Student: This site on ammonia monooxygenase mixes charged side chains, greasy ones and exposed strand backbone. How can one minibinder satisfy all three?

The target is: MPKLMRLDQKTVRDPEYLFWCPGCGDNHWFKTTGKEPRWTFNGDMERPTVHASILVKSANRESDRTCHLFIQDGRIQYLNDCSHDLAGQTVNMEDVGQ

The starting binder is: KKIEDLTPKNGELSNEDMKVVVDYIKKDELEPFDDDETPGGDWIIFYPEDFPPIFYRVKKNTLYIIYYDEDEDTYKRKKAKLN

Co-folded model of the target and the binder:
């Protein structure tokens, strides 16, 4: 079962992908070709590897949120600077589109 | 606060500093850059409260910013020099 959802944005010609982040309780995004911003992706929807890291920062009224991670072989490796409870842990990616 | 006075830490801007960036974007007060100025990258994805996602990186005293412009249906590429 795929770990990424490919987006067919109405205006975006370059492939964009979403994956579930259990640390944030939300999806995160990356793009692989075309102009920046761009990540490298091995093309494997079941066991994705994405280079380099993905760093996401979100505004909210009470605190900043940071999620910093690597995707390797269908697993998420969270770095220690994440602001959520999975910081420093590695987890299997969940199936998407369910 | 002026955009040239932002002080990134390890390439990251605070959420408060990013509000300044959003204001400059909305006022169209930033210079464009060509994609070949920043080949490959460690782009940071910032989700503002009331604006589309902003992708940014700081390289040598320059803040590079990419965002989707819904009115023109395209990505805009802007830069600002920092002190």
């Amino acid at each position: 079962m795929p770990k990424l959802m490919r987006l067919d944005q109405k205006t975006v010609r370059d492939p964009e992908y979403l994956f579930w982040c259990p640390g944030c309780g939300d999806n995160h995004w990356f793009k692989t070709t075309g102009k920046e911003p761009r990540w490298t992706f091995n093309g494997d929807m079941e066991r994705p590897t994405v280079h380099a890291s993905i760093l996401v920062k979100s505004a909210n009224r009470e605190s900043d949120r940071t999620c910093h991670l690597f995707i390797q072989d269908g697993r998420i490796q969270y770095l220690n600077d994440c602001s959520h409870d999975l910081a420093g842990q590695t987890v299997n990616m969940e199936d998407v589109g369910q | 606060k002026k955009i040239e006075d932002l002080t990134p830490k390890n390439g990251e801007l605070s959420n408060e500093d990013m509000k300044v960036v959003v204001d400059y974007i909305k006022k169209d007060e930033l210079e464009p850059f060509d994609d070949d100025e920043t080949p490959g990258g460690d782009w940071i994805i910032f989700y503002p409260e009331d604006f589309p996602p902003i992708f940014y990186r700081v390289k040598k005293n320059t803040l590079y910013i990419i965002y989707y412009d819904e009115d023109e249906d395209t990505y805009k590429r802007k830069k600002a020099k920092l002190n």

Tutor: We can compare each mutant of the binder with the reference, the best design so far. All structures and outcomes here are predictions, not measurements.

Student: Can N15->K/F55->W out-bind the starting design?

Tutor: No, it is predicted to fall far short. Helix residue N15 hydrogen-bonds to the target's D64 and S58 backbone, while F55 rests against the target's W29 and P37. The mutant has no reliable placement, and either mutation could be responsible.

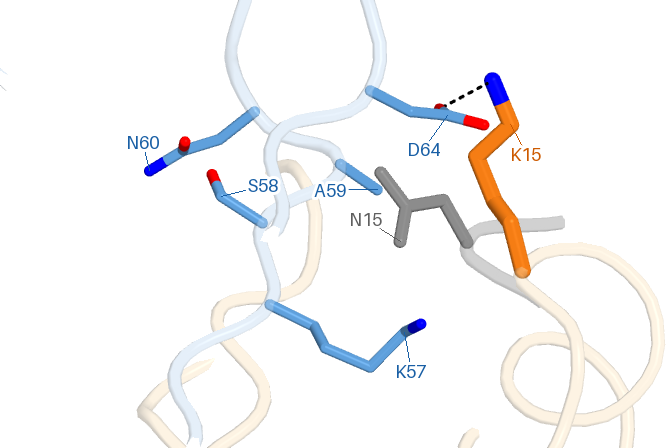
N15->K near target S58, A59 and D64, with the old side chain gray, the new one orange and target residues blue. Throughout, dashed lines are the polar contacts of just the one model drawn; the text counts only contacts that most of the models share.

Student: Is weaker binding predicted for I45->V/F46->L?

Tutor: Yes, it is predicted to be much weaker. In the binder's first strand, I45 contacts target W39 and V56, and F46 contacts target K57 and A59. Smaller side chains may cover these poorly, but no dependable pose emerges.

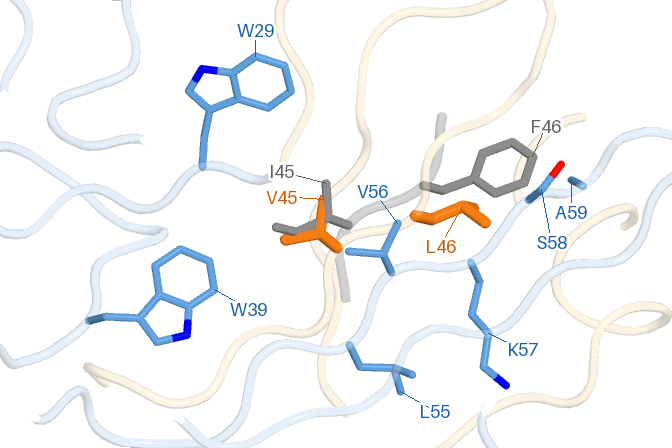
I45->V/F46->L near target W39, V56, K57 and A59.

Student: In deciding what to keep, should I expect I44->M/F46->K to bind worse?

Tutor: Yes, far worse in the model, with the pose unresolved. I44 normally lies against target L55 and K57. Lysine at 46 might repel that K57, though the methionine could also be at fault.

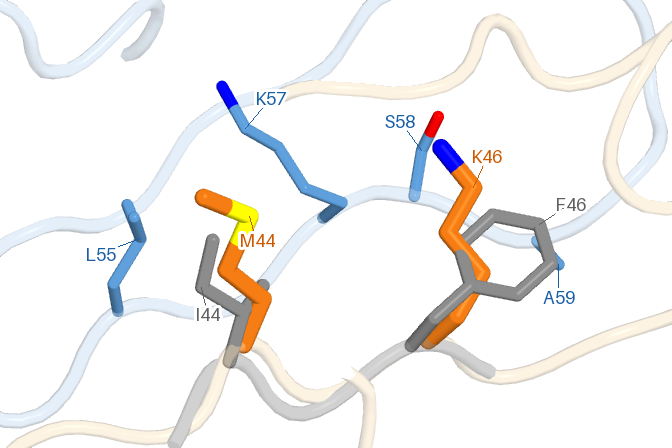
I44->M/F46->K near target L55, K57 and A59.

Student: How would binding shift with D42->K?

Tutor: It is predicted to weaken sharply. Loop residue D42 only grazes target A52, and the mutant cannot be placed reliably, so contacts leave the cost of this charge reversal unexplained.

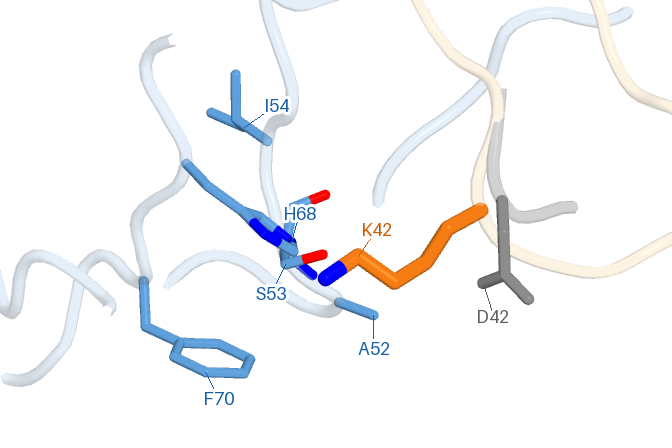
D42->K, overlaid on the earlier design's pose, near target A52, S53 and H68.

Student: Is T38->H/D42->M predicted to bind more strongly?

Tutor: No, it is expected to bind far more weakly, again without a trustworthy pose. The original loop residues merely brush target E36 and A52, respectively. Both mutants lacking D42 suffer, so perhaps it supports the loop's shape.

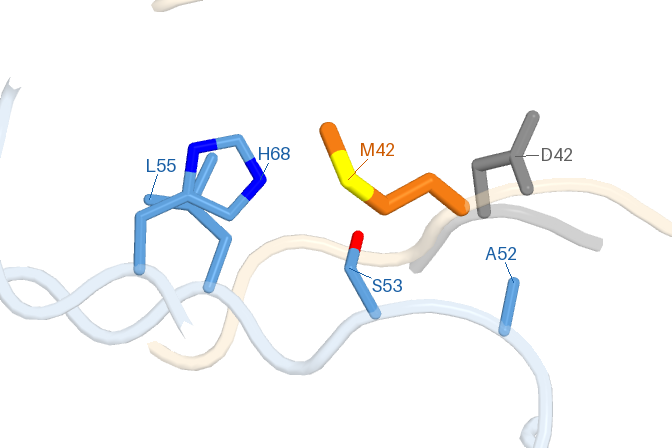
D42->M near target A52, S53 and L55.

Student: Can R77->Y out-bind the reference?

Tutor: Yes, in the model it can, and it becomes the reference. R77, in the fourth strand, puts positive charge beside target K35. Tyrosine keeps the K35 contact and a hydrogen bond to the target's E36 backbone, and adds packing against E36. Relieved repulsion plausibly helps, even though binder Y75 loses its hydrogen bond to target E16.

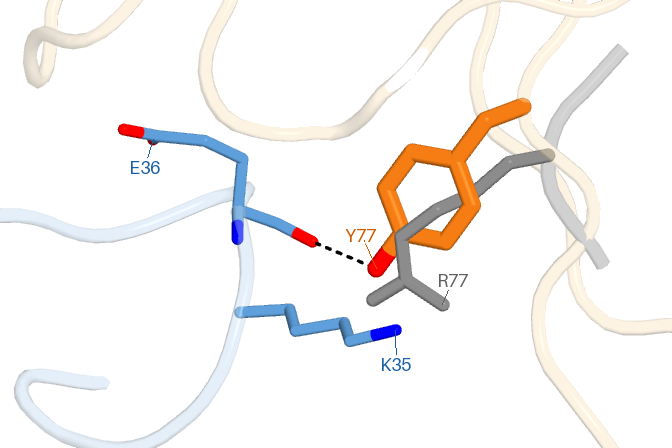
R77->Y beside target K35 and E36.

Student: Would one expect N15->Y/I66->A to bind less well?

Tutor: Yes, much weaker binding is predicted. Tyrosine hydrogen-bonds to the target's A59 backbone instead of S58, and bonds to target D64 through backbone. In the third strand, I66 lies against target E36 and P37, whereas alanine scarcely reaches P37. Either change may outweigh binder Y75's new contact with target K31.

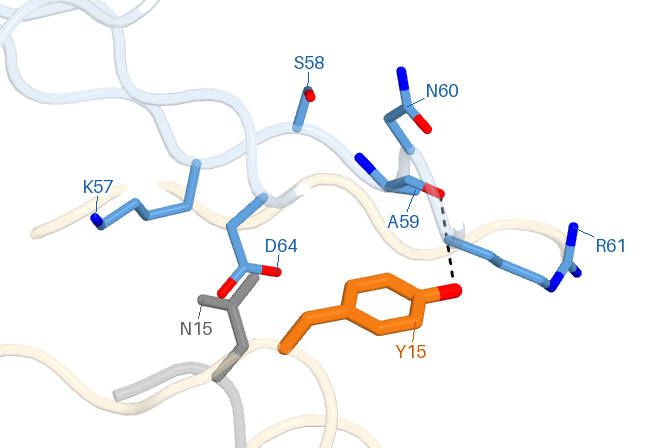
N15->Y near target S58, A59 and D64.

Student: Should I expect worse binding from P39->D/K78->F?

Tutor: No, it is expected to bind better, so both mutations join the reference. Loop residue P39 only skims target E36, and neither D39 nor either residue at strand position 78 holds a lasting target contact. The contacts do not explain this gain.

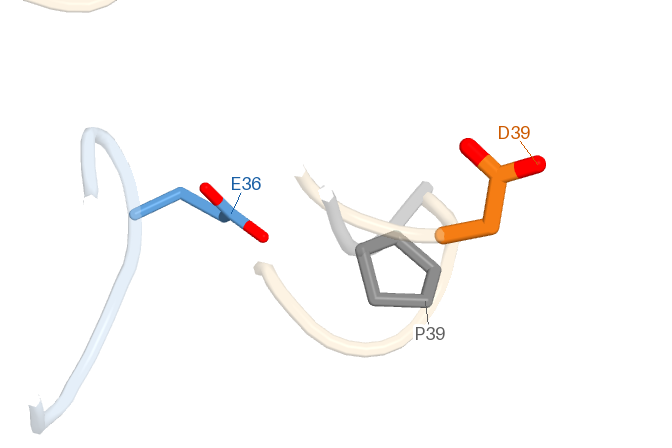
P39->D near target E36.

Student: What would F46->A/Y68->A do to binding?

Tutor: The computed binding weakens greatly. A46 hardly reaches target K57 and leaves target A59, while A68 still contacts target R13 and adds V12. Binder N15 and W43 lose contacts with target S58 and W39, respectively. New interactions, including a salt bridge from binder E70 to target R13, apparently cannot compensate.

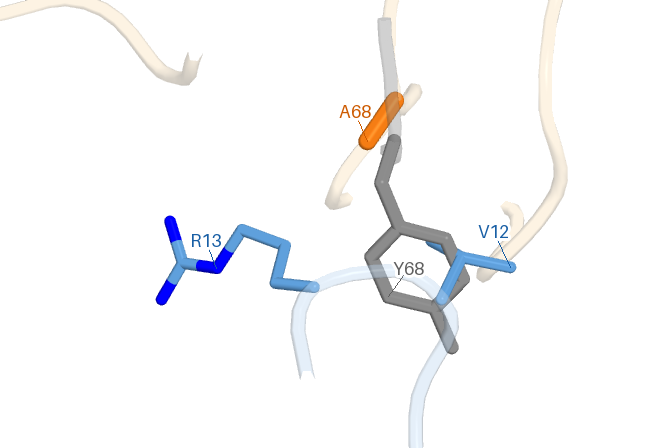
Y68->A near target V12 and R13.

Student: Is F55->W/Y77->K a stronger binder in the model?

Tutor: No, it is modelled as much weaker. In the second strand, tryptophan keeps target W29 and P37 and adds W39. Lysine, however, loses tyrosine's hold on target E36 and only grazes target K35. Restoring positive charge there is a plausible cause, but tryptophan is not cleared.

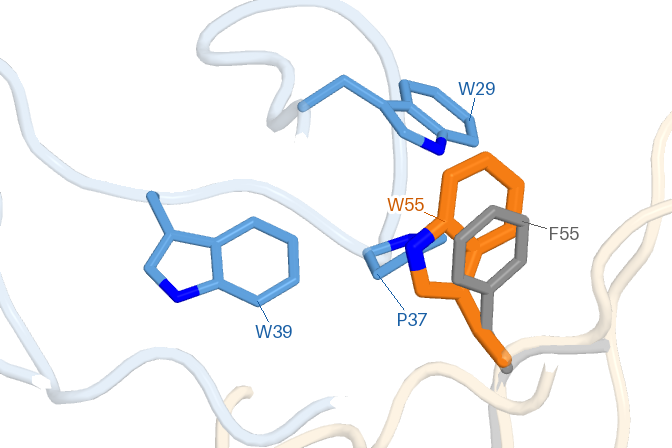
F55->W near target W29, P37 and W39.

Student: Can D35->E/I45->D out-bind the reference?

Tutor: No, it is predicted to fall far short. Loop residue E35 keeps its contact with target K35 and gains a salt bridge to target R38 and a hydrogen bond to the target's E36 backbone, while nearing that residue's negative charge. D45 preserves strand pairing, but both it and binder W43 lose target W39. Carboxylate probably suits this greasy patch poorly.

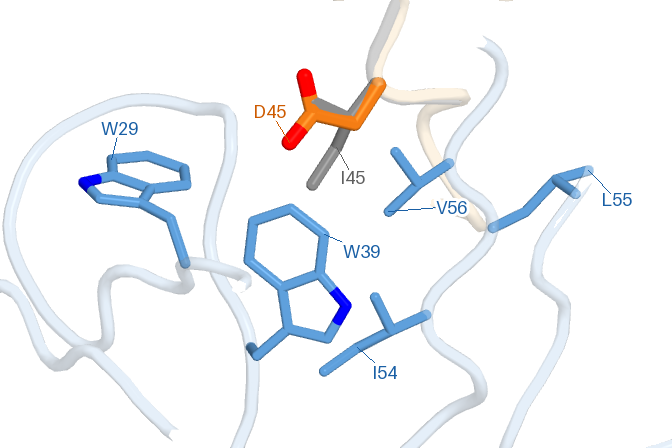
I45->D near target W39, L55 and V56.

Student: Is N15->P expected to bind less well than the reference?

Tutor: Yes, weaker binding is predicted. Proline still touches target D64 but loses target A59 and the hydrogen bonds to target S58 and D64. Binder F46 gains contact with target S58, which seems a poor substitute.

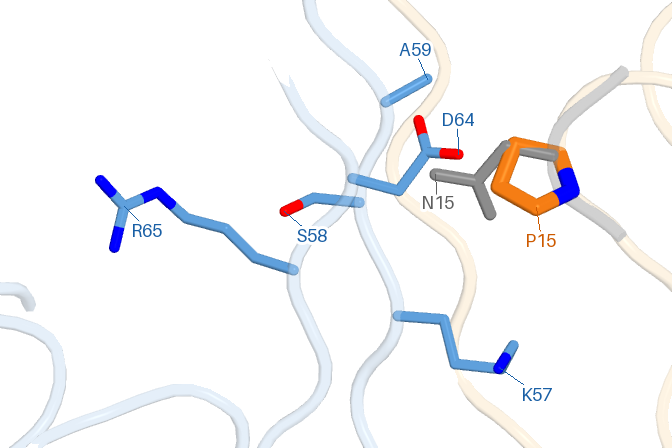
N15->P near target S58, A59 and D64.

Student: For our shortlist, should Y75->F bind worse than the reference?

Tutor: Yes, far worse by prediction. Y75, in the fourth strand, now sits against target K31 and P37, whereas phenylalanine just brushes target V12 and K31. The hydroxyl may help seat the ring. Its hydrogen bond to target E16 was already gone, so that is no explanation.

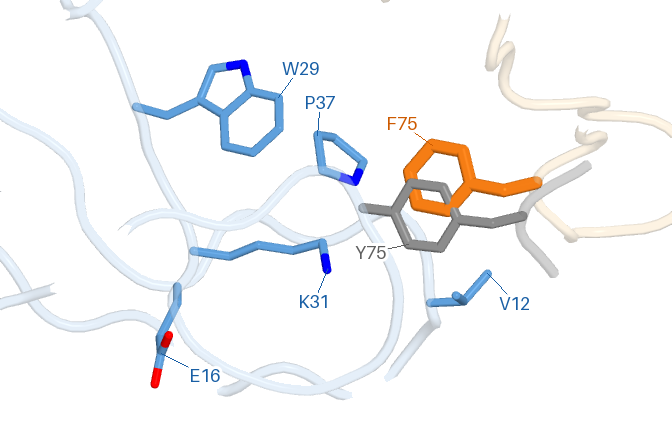
Y75->F near target V12, K31 and P37.

Student: How would binding respond to I45->L/F46->Y?

Tutor: It is expected to weaken drastically, and no credible pose appears. These modest changes face target W39, V56, K57 and A59. Perhaps the strand needs a close fit, such as isoleucine's branching provides.

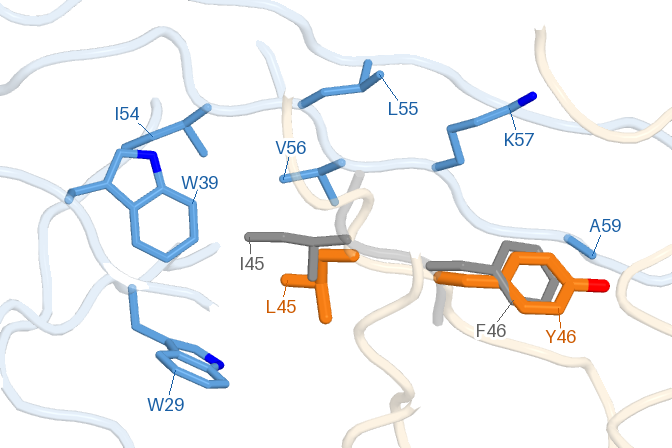
I45->L/F46->Y near target W39, V56, K57 and A59.

Student: Is I44->A/F55->L expected to bind more strongly?

Tutor: No, it is predicted to bind far more weakly. Both mutations shrink hydrophobic side chains, one facing target L55 and K57, the other target W29 and P37. Lost packing is plausible, but the mutant's placement is too uncertain to tell.

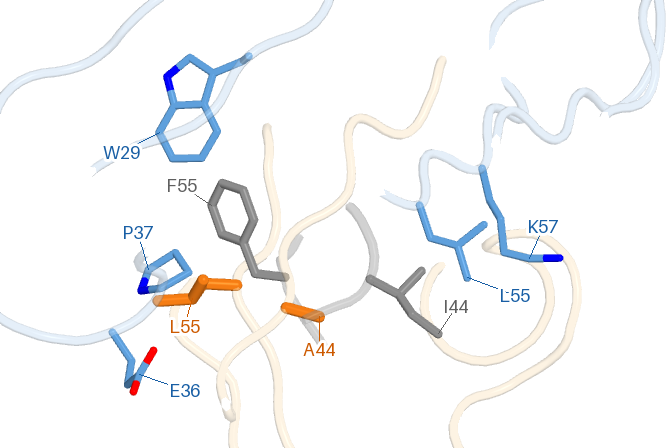
I44->A/F55->L, overlaid on the earlier design's pose, near target W29, P37, L55 and K57.

Student: Can G41->F/D73->H out-bind the reference?

Tutor: Yes, it is predicted to, and both mutations carry forward. Loop residue G41 skims target E36 and R38, and F41 skims only E36. H73 gives up D73's faint contacts with target T11 and R13. Meanwhile binder D39 forms a salt bridge with target R38, although it also nears target E36's like charge. The benefit may therefore be indirect.

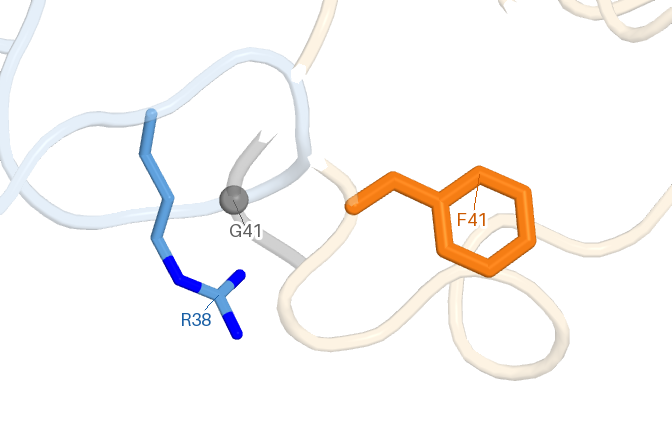
G41->F near target R38.

Student: Would one expect I66->Y to bind less well?

Tutor: Yes, much less well in the model. Tyrosine contacts target E36 and P37 as isoleucine does, yet binder L13 loses a backbone hydrogen bond to target K57, and binder W43 leaves target W39. The larger ring may nudge the interface out of alignment.

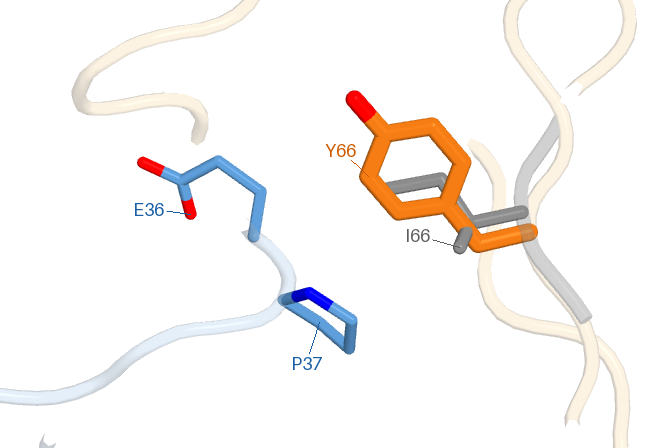
I66->Y beside target E36 and P37.

Student: Which design is best overall?

Tutor: The one carrying P39->D/G41->F/D73->H/R77->Y/K78->F. It is predicted to bind far better than the start, with a confidently modelled interface.

Its sequence is: KKIEDLTPKNGELSNEDMKVVVDYIKKDELEPFDDDETDGFDWIIFYPEDFPPIFYRVKKNTLYIIYYDEDEHTYKYFKAKLN

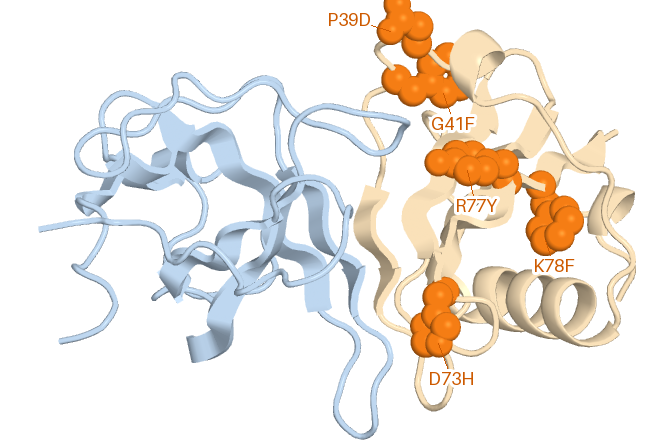
The final complex, with target pale blue, binder pale orange and side chains that differ from the start as orange spheres.

Student: So what does this target want?

Tutor: The predictions favor a binder strand pairing with the target's L55 to A59 backbone through I45 and Y47, with hydrophobic I44, I45 and F46 covering the neighboring side chains. Binder W43, F55, I66 and Y75 surround target P37, with isoleucine preferred over tyrosine at 66 and tyrosine over phenylalanine at 75. Small, polar N15 suits the target's S58 backbone, and neutral, aromatic Y77 suits target K35 and E36.

They argue against positive charge at binder positions 42 and 77, proline at 15, and resizing or charging the hydrophobic residues at 44 to 46 and 55, although those were only ever changed in paired mutations.